# Mutating an antibody Fv against a cyanobacterial UPF0175 family protein

The antibody covered two patches of its target, a UPF0175 family protein from Cyanobacteriota: a charged helix with the loop following it, and the C-terminal helix with its short tail. All structures and changes in binding described here were predicted, and none was measured.

Target sequence: MSVIISDEILQAAQISESELKREIAILLFQQKKLDLRKARELAGLPLIEFQRELAHRGIAIYEDVTSFQTEVENLKAWGDL

Starting Fv: VH: EVQLQQSGAELVRPGALVKLSCKASGFSITDHSIHWVKQRPEQGLELIGWINAKSGIIIYDPKFQDKASITADTSSNTAYLQLSSLTSEDTAVYYCARGANQHLDYWGQGTTLTVSS VL: DIKMTQSPSSMSASLGESVTITCKASRDIYRDLSWYQQKPWKSPKTLIYYANYLADGVPSRFSGSGSGQDYSLTISSLESDDTATYYCLQTSDLPLTFGSGTKLELK

Structure prediction before any mutation:
């Protein structure tokens, strides 16, 4: 099951599909309806880029559950943090 | 320009120990993880493990935890893979690769290890 | 462990055609998937990361897609230089696992 937003609406709002997905992903993450992994997947952004978007908006991501902590440990292990 | 320069081919006997090197240039190994990948003849790729030289974190695939020892020397900008108790199953090409953004973005040329009785 | 089922294991195609190679993960990997090209007797070369981001210097005829468990690499306008084995790698959970590879030959 999918949600469809017409090109007419996207043109009227002057927003690209990717920009809209990013905004929806951030909103659902803030509302705790999506965890970090699912939210960045929807946004189409690697963790580093999604973290930067959250930081730009003053949204903290480091206080959370074990699965989020595992993802941060992977980033540290890769040398990305 | 980013490069990973690996040590030359090795021919060793079973039971021996070998240490392979991977010298980085164009970046510091304190800024990127170095990963080791095994490829047996006409086989696929297997990740052995990696090291983050800045944090000191070393990760091994459980299959290699008793076989491999990964180290780094930041002063020479070089990572090392040590393989012990060698058998014919260790005959392979070993690659090092640079980690970035949860993928491997640059690869060394590979080192061929032959374990022959 | 996450198993990566890569298909097909081998294929032949003609110059100028388009082909698609797939990788299916045994559970969600959240787009933490990259694609690599290995030509005979050469080291792997990075093509795509995070499911659809093109690595530097890779022609736009290579493209990636997918989310969740299902991912694809599409090569359009095949050239003879595309004869290689292609591998996916999941980097979502330890241990990191490669697909078994897809050997592509040009007729």
């Amino acid at each position: 099951m999918s949600v469809i937003i017409s090109d007419e609406i996207l043109q009227a709002a002057q927003i690209s599909e990717s920009e809209l997905k990013r905004e929806i992903a951030i909103l659902l993450f803030q509302q705790k309806k999506l965890d970090l992994r699912k939210a960045r997947e929807l946004a189409g952004l690697p963790l580093i880029e999604f973290q930067r978007e959250l930081a730009h908006r003053g949204i903290a991501i480091y206080e959370d559950v074990t699965s989020f902590q595992t993802e941060v440990e992977n980033l540290k292990a890769w040398g990305d943090l | 320009e980013v490069q990973l320069q690996q040590s030359g081919a090795e021919l060793v006997r079973p039971g021996a120990l070998v240490k392979l090197s991977c010298k980085a240039s164009g970046f510091s190994i304190t800024d990127h993880s170095i990963h080791w990948v095994k490829q047996r003849p006409e086989q696929g790729l297997e990740l052995i493990g990696w090291i983050n030289a800045k944090s000191g974190i070393i990760i091994y695939d459980p299959k290699f935890q008793d076989k491999a020892s990964i180290t780094a020397d930041t002063s020479s900008n070089t990572a090392y893979l040590q393989l012990s108790s060698l058998t014919s199953e260790d005959t392979a090409v070993y690659y090092c690769a640079r980690g970035a953004n949860q993928h491997l973005d640059y690869w060394g040329q590979g080192t061929t290890l032959t374990v022959s009785s | 462990d996450i198993k990566m089922t890569q298909s097909p294991s081998s294929m032949s195609a003609s110059l100028g055609e388009s082909v698609t190679i797939t990788c299916k993960a045994s559970r969600d990997i959240y787009r933490d998937l990259s694609w690599y090209q290995q030509k005979p007797w050469k080291s792997p070369k990075t093509l795509i990361y995070y499911a659809n981001y093109l690595a530097d210097g890779v022609p736009s005829r290579f493209s990636g897609s997918g989310s969740g468990q299902d991912y694809s690499l599409t090569i359009s306008s095949l050239e003879s230089d595309d004869t290689a084995t292609y591998y996916c790698l999941q980097t979502s959970d330890l241990p990191l696992t490669f697909g078994s590879g897809t050997k592509l030959e040009l007729k």

Heavy- and light-chain residues carry the prefixes H: and L:, target residues have none, and numbering is sequential along each chain. In the starting model, the heavy chain gathered around K76 to D80, while the light chain lay mainly along R37 to P46. Each variant was built on, and compared with, the best design so far, called the baseline.

## Variant 1

H:H35->R (CDR-H1), H:G99->L (CDR-H3) and L:Y53->H (CDR-L2) sent computed binding sharply down. H:H35 had rested against W78, with H:G99 at its edge, and L:Y53 had contacted P46 and the G44 backbone. Larger side chains may have crowded W78, but no reliable complex emerged to show this.

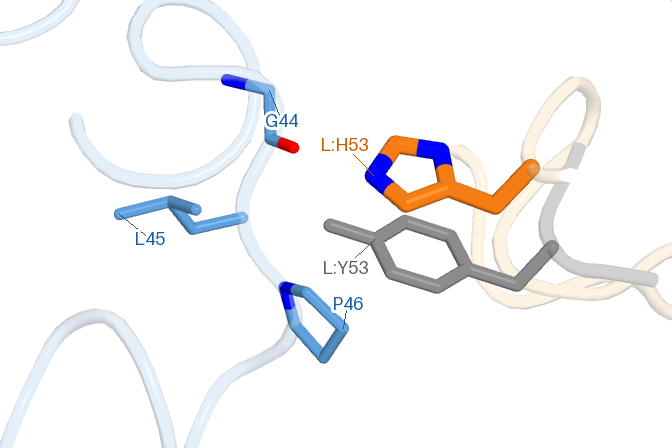
L:Y53->H beside target G44, L45 and P46, with the old side chain gray, the new one orange and target residues blue. The close-ups each come from a single predicted structure, whose polar contacts are dashed; only those that persist from model to model count as bonds in the text.

## Variant 2

H:S55->R (CDR-H2) with L:L96->V (CDR-L3) was expected to help. Serine had only grazed K76, whereas arginine lay along it and hydrogen-bonded to the L81 backbone. That reach plausibly outweighed the neighbouring positive charges, although the valine, which lost leucine's contact with W78, was not tested separately. Both mutations entered the baseline.

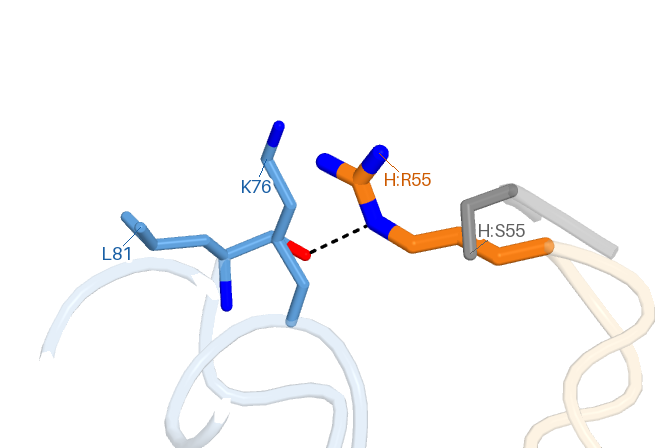
H:S55->R near target K76 and L81.

## Variant 3

H:L104->W (CDR-H3) and L:Y53->N (CDR-L2) were expected to hurt badly. The leucine had sat against W78, and the tyrosine had hydrogen-bonded to the G44 backbone. The variant could not be placed reliably on the target, perhaps because a second indole did not fit beside W78.

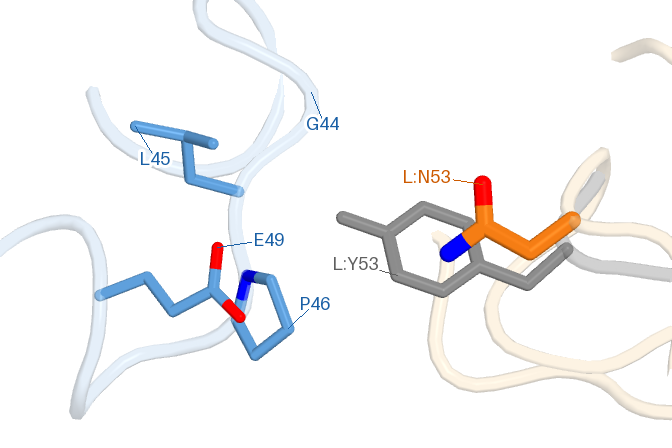
L:Y53->N with target G44, L45, P46 and E49.

## Variant 4

With L:D32->E (CDR-L1) and L:Y50->T (CDR-L2), computed binding fell steeply. The aspartate had formed a salt bridge with R40, while the tyrosine had covered G44 to P46 and hydrogen-bonded to R40 and the L45 backbone. No dependable model resulted. Threonine was probably too small to cover the loop, and the longer acid may have been misplaced.

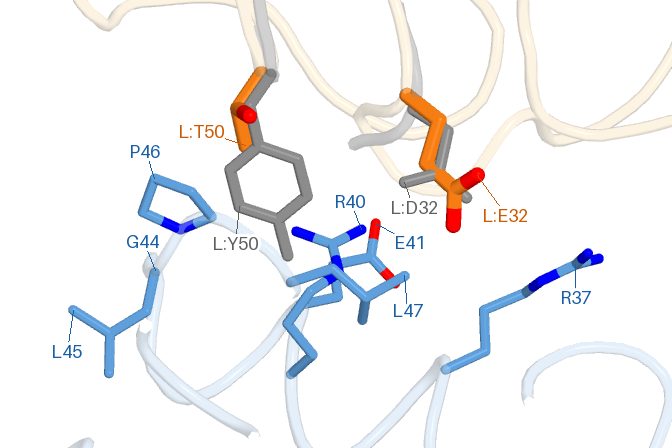
L:Y50->T and L:D32->E with target R37, R40, E41 and G44 to L47.

## Variant 5

L:D28->S and L:Y30->V, both in CDR-L1, brought a large drop in computed binding. Serine gave up the salt bridge to K38. Valine still touched R37, R40 and E41, but the tyrosine's contact with K38 and the backbone hydrogen bond to R40 were gone. Together, these losses probably loosened the hold on the charged helix.

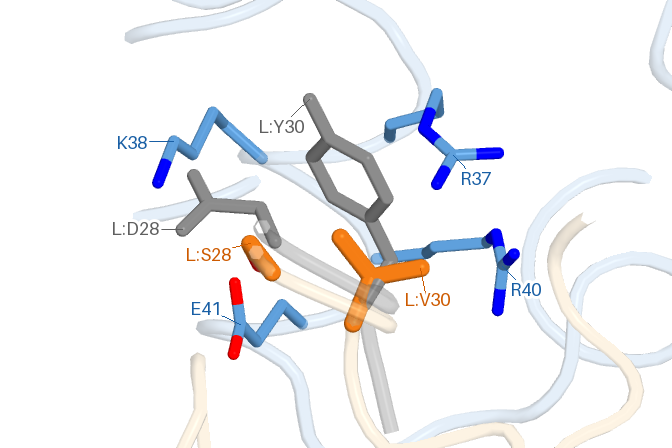
L:Y30->V and L:D28->S beside target R37, K38, R40 and E41.

## Variant 6

H:S33->G (CDR-H1) and H:H103->N (CDR-H3) left computed binding about level. Glycine lost serine's contact with W78 and its hydrogen bond to that residue's backbone, while H:103 remained peripheral. New contacts, from H:N52 to G79 and from L:V96 to W78, may have compensated. The baseline was unchanged.

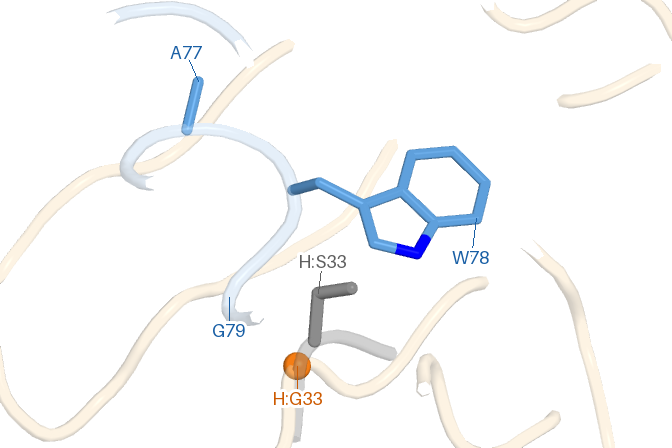
H:S33->G near target A77, W78 and G79.

## Variant 7

The CDR-H2 mutations H:N52->S and H:R55->E were expected to hurt. The shorter serine lost asparagine's hydrogen bond to the K76 backbone. Glutamate lay against K76 without forming a salt bridge, and the bond to the L81 backbone passed to H:K54. Placing an opposite charge beside K76 apparently did not repay these changes.

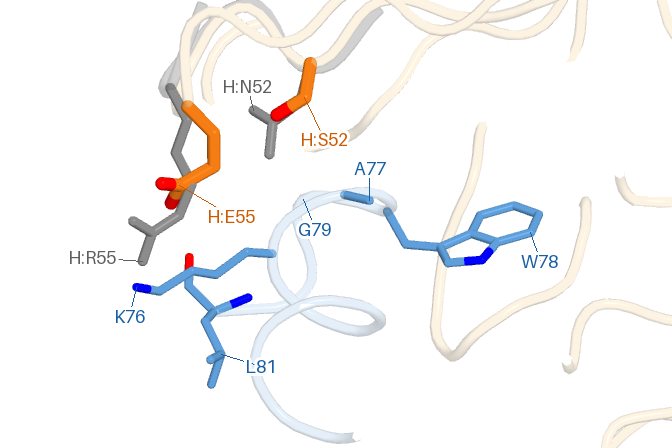
H:N52->S and H:R55->E with target K76 to G79 and L81.

## Variant 8

Computed binding went up with H:A100->Y (CDR-H3) and L:Y50->F (CDR-L2). The new tyrosine reached I48, beyond alanine's range, and neighbouring H:N101 gained hydrogen bonds to the L47 and I48 backbone. Phenylalanine lacked the old hydroxyl's bonds but lay against R40 and G44 to P46, suggesting that the ring mattered more. Although the L:D28 salt bridge to K38 lapsed, both mutations were carried forward.

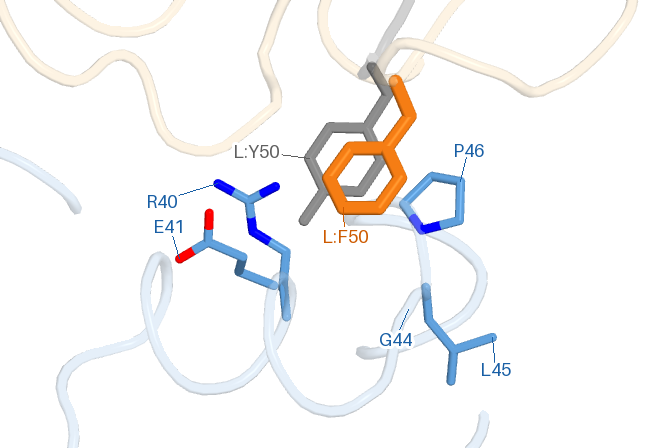
L:Y50->F against target R40, E41, G44, L45 and P46.

## Variant 9

H:S33->F (CDR-H1) and H:Q102->Y (CDR-H3) lowered computed binding greatly. The serine had bonded to the W78 backbone, and the glutamine had contacted R40, L75 and D80. With no credible complex to inspect, crowding by the added rings was only a likely explanation.

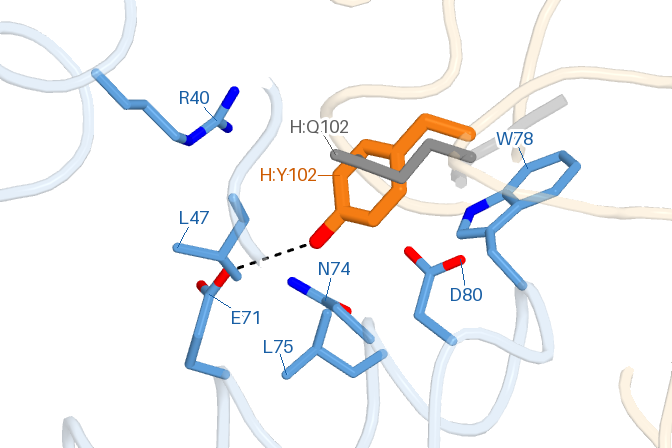
H:Q102->Y among target R40, E71, N74, L75, W78 and D80.

## Variant 10

H:N52->Q (CDR-H2) and L:D93->E (CDR-L3) made no appreciable difference to computed binding. Glutamine exchanged the hydrogen bond to the K76 backbone for contact with A77 and G79, and glutamate preserved the salt bridge with R37. Both sites seemed to tolerate an extra methylene, but neither mutation was kept.

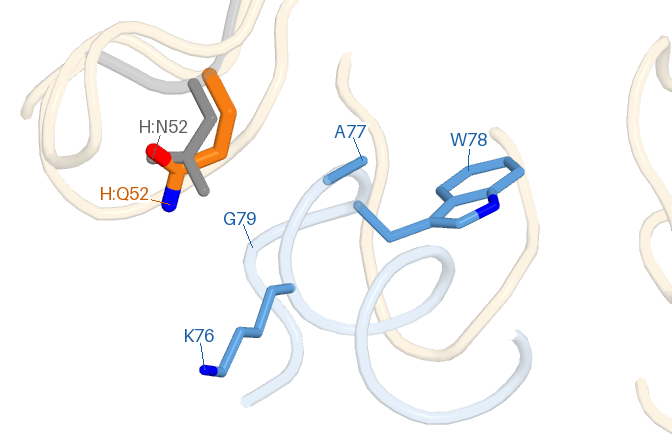
H:N52->Q beside target K76 to G79.

## Variant 11

H:H103->S (CDR-H3), L:Y53->R (CDR-L2) and L:V96->D (CDR-L3) were together expected to help. Arginine retained the contact with P46 and traded the bond to the G44 backbone for a salt bridge with E49, a plausible source of the gain. The new serine and aspartate only skirted W78, which valine had contacted, but H:S33 and H:Q102 settled against it again. H:Y100 lost its contact with I48. All three mutations joined the baseline.

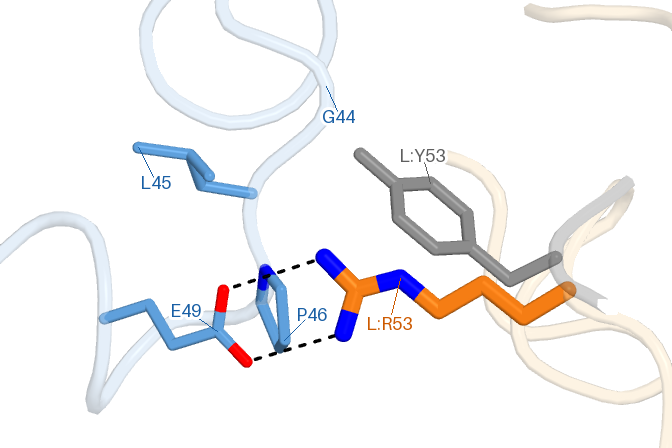
L:Y53->R with target G44, L45, P46 and E49.

## Variant 12

H:I57->L (CDR-H2) with L:F50->I (CDR-L2) was expected to hurt considerably. Leucine met A77 as isoleucine had. At L:50, however, contact shrank from G44, L45 and P46 to P46 alone, and L:R53 also slipped off that proline. A branched side chain seemed a poor substitute for a flat ring over this loop.

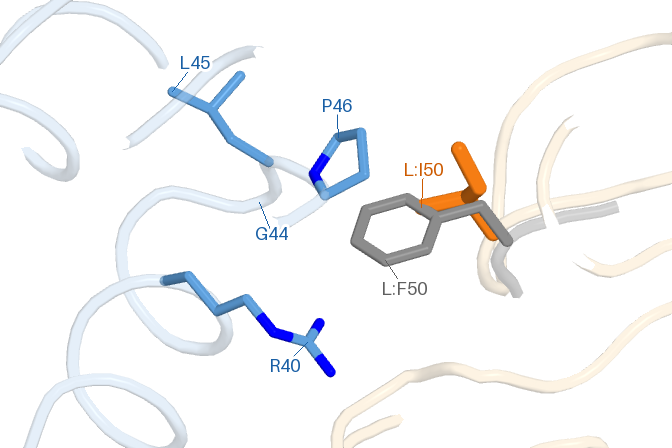
L:F50->I near target R40, G44, L45 and P46.

## Variant 13

Computed binding dropped markedly after H:R55->K (CDR-H2) and H:L104->I (CDR-H3). Lysine kept the hydrogen bond to the L81 backbone but no longer lay along K76, and isoleucine drew back from W78. Both swaps preserved chemical character, so side-chain shape probably mattered at one site or both.

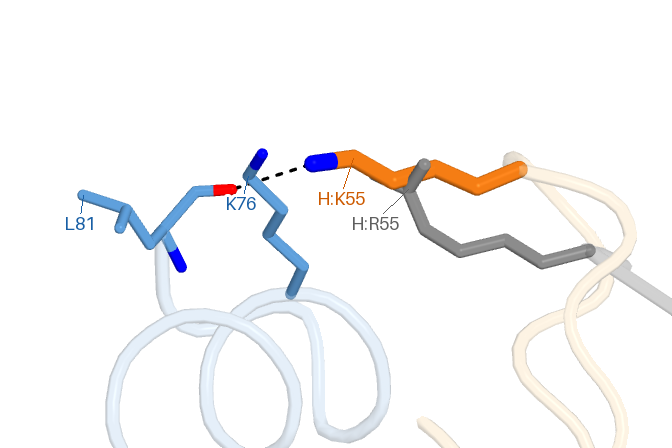
H:R55->K beside target K76 and L81.

## Variant 14

H:S33->R (CDR-H1) and L:Y30->R (CDR-L1) were expected to hurt severely. The serine had fitted closely against W78, and the tyrosine had spanned R37, K38 and E41. The variant's placement was uncertain, but arginine may have been too bulky at the first site and repelled by the basic residues at the second.

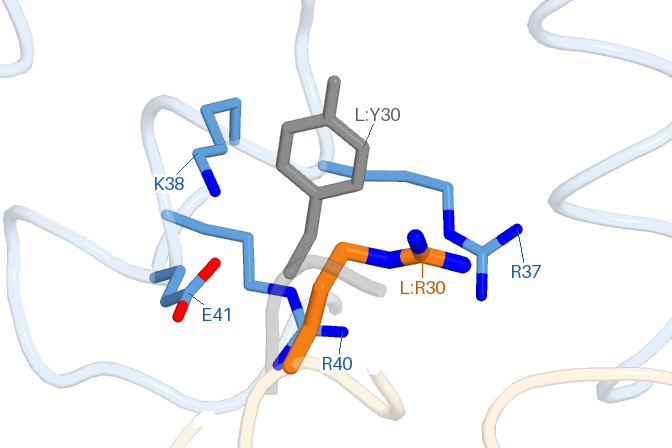
L:Y30->R with target R37, K38, R40 and E41.

## Variant 15

Combining H:Y100->W and H:L104->Y (CDR-H3) with L:D32->K (CDR-L1) took computed binding far down. H:Y100 had been peripheral by this stage, but H:L104 had contacted W78, and L:D32 had paired with R37 and R40. No trustworthy complex was obtained. Lysine between those arginines, or another ring beside W78, could have been responsible.

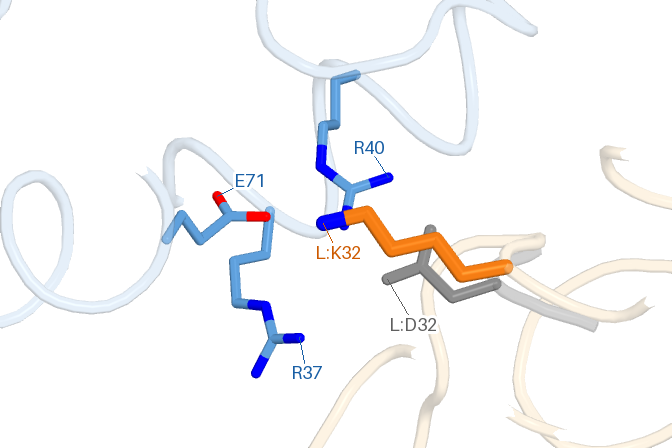
L:D32->K near target R37, R40 and E71, with the variant laid onto the earlier design's pose.

## Variant 16

H:D31->K (CDR-H1) and L:D93->K (CDR-L3) caused a steep decline in computed binding. H:31 remained at the fringe of G79, whereas L:93 lost its salt bridge with R37 and found no stable partner. Since glutamate had been tolerated there, losing the negative charge was the likelier cause.

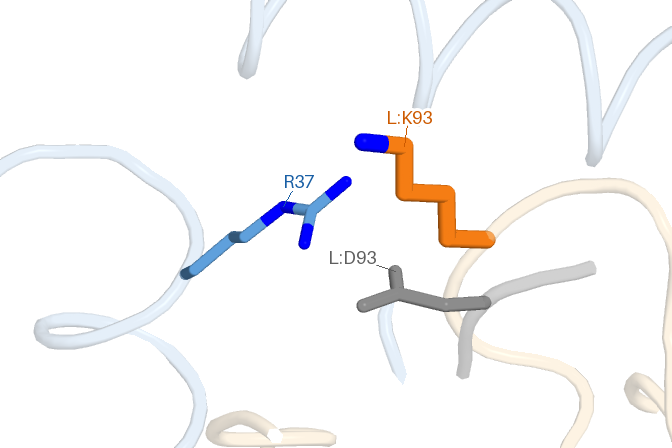
L:D93->K near target R37.

## Variant 17

H:R55->F (CDR-H2), H:Q102->F (CDR-H3) and L:S92->E (CDR-L3) were expected to hurt heavily. The arginine had engaged K76 and L81, the glutamine L75, W78 and D80, and the serine R37. Phenylalanine side chains could not supply hydrogen bonds and may have fitted poorly, but without a reliable model the cause stayed unresolved.

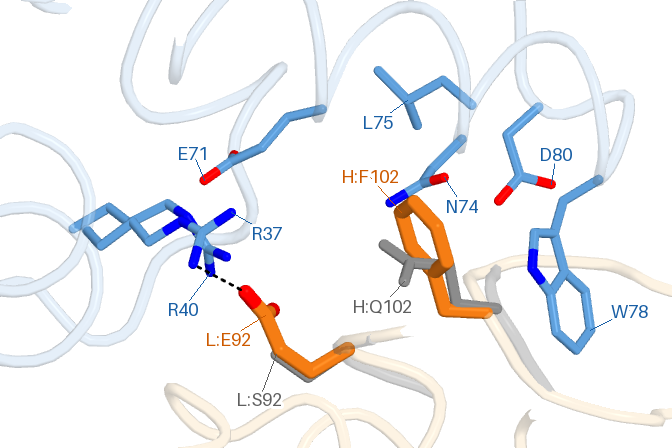
H:Q102->F and L:S92->E with target R37, R40, E71, N74, L75, W78 and D80.

## Variant 18

With H:I57->F (CDR-H2), L:R31->K (CDR-L1) and L:F50->Y (CDR-L2), computed binding went down sharply. The heavy-chain contact shifted from A77 to K76, and lysine largely gave up arginine's hold on E41 and G44. Tyrosine bonded to the L45 backbone but left G44, while L:Y30 and framework residue L:S67 lost contact with E41. Tyrosine had served at L:50 in earlier baselines, so the other mutations probably contributed to the loss.

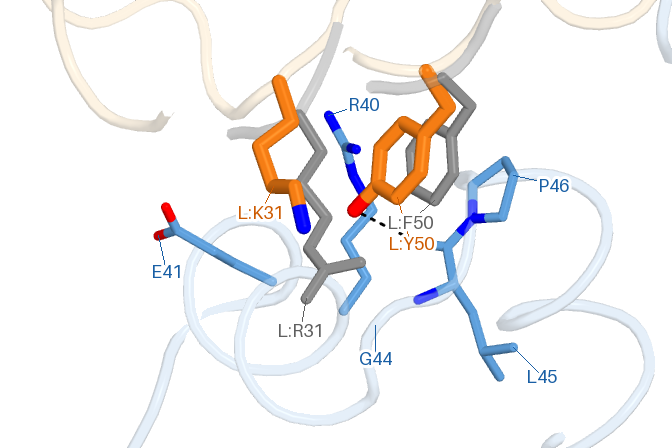
L:F50->Y and L:R31->K with target R40, E41, G44, L45 and P46.

## The resulting design

Variant 11 was the best overall, with a confidently modelled interface and computed binding far above that of the start. It carried H:S55->R, H:A100->Y, H:H103->S, L:Y50->F, L:Y53->R and L:L96->D.

Final Fv: VH: EVQLQQSGAELVRPGALVKLSCKASGFSITDHSIHWVKQRPEQGLELIGWINAKRGIIIYDPKFQDKASITADTSSNTAYLQLSSLTSEDTAVYYCARGYNQSLDYWGQGTTLTVSS VL: DIKMTQSPSSMSASLGESVTITCKASRDIYRDLSWYQQKPWKSPKTLIYFANRLADGVPSRFSGSGSGQDYSLTISSLESDDTATYYCLQTSDLPDTFGSGTKLELK

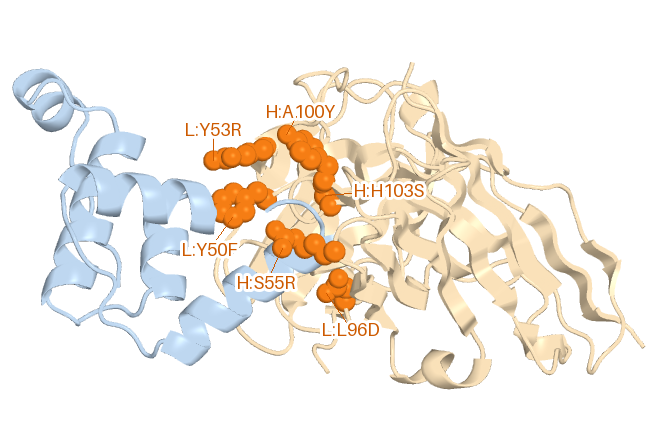
The whole final complex, with the target pale blue, the binder pale orange and side chains that differ from the start as orange spheres.

## What the target wanted from a binder

Because mutations were always combined, these preferences were inferred. Around W78, the predictions favored a close-fitting pocket: a small residue at H:33, with H:H35, H:W50, H:Q102 and H:L104 retained. Every variant that added bulk at H:33, H:35, H:102 or H:104 fared much worse. Nearby, they favored isoleucine at H:57 against A77, an amide at H:52, and arginine at H:55 reaching along K76 to the L81 backbone.

On the charged helix, the predictions favored acids at L:28, L:32 and L:93 facing K38, R40 and R37, together with L:Y30 across the helix and L:R31 against E41. The following loop was best served by an aromatic ring at L:50 over G44 to P46, and by arginine at L:53 reaching E49. The changes they most discouraged were positive charges facing R37 and R40, loss of the ring at L:30 or L:50, and crowding around W78.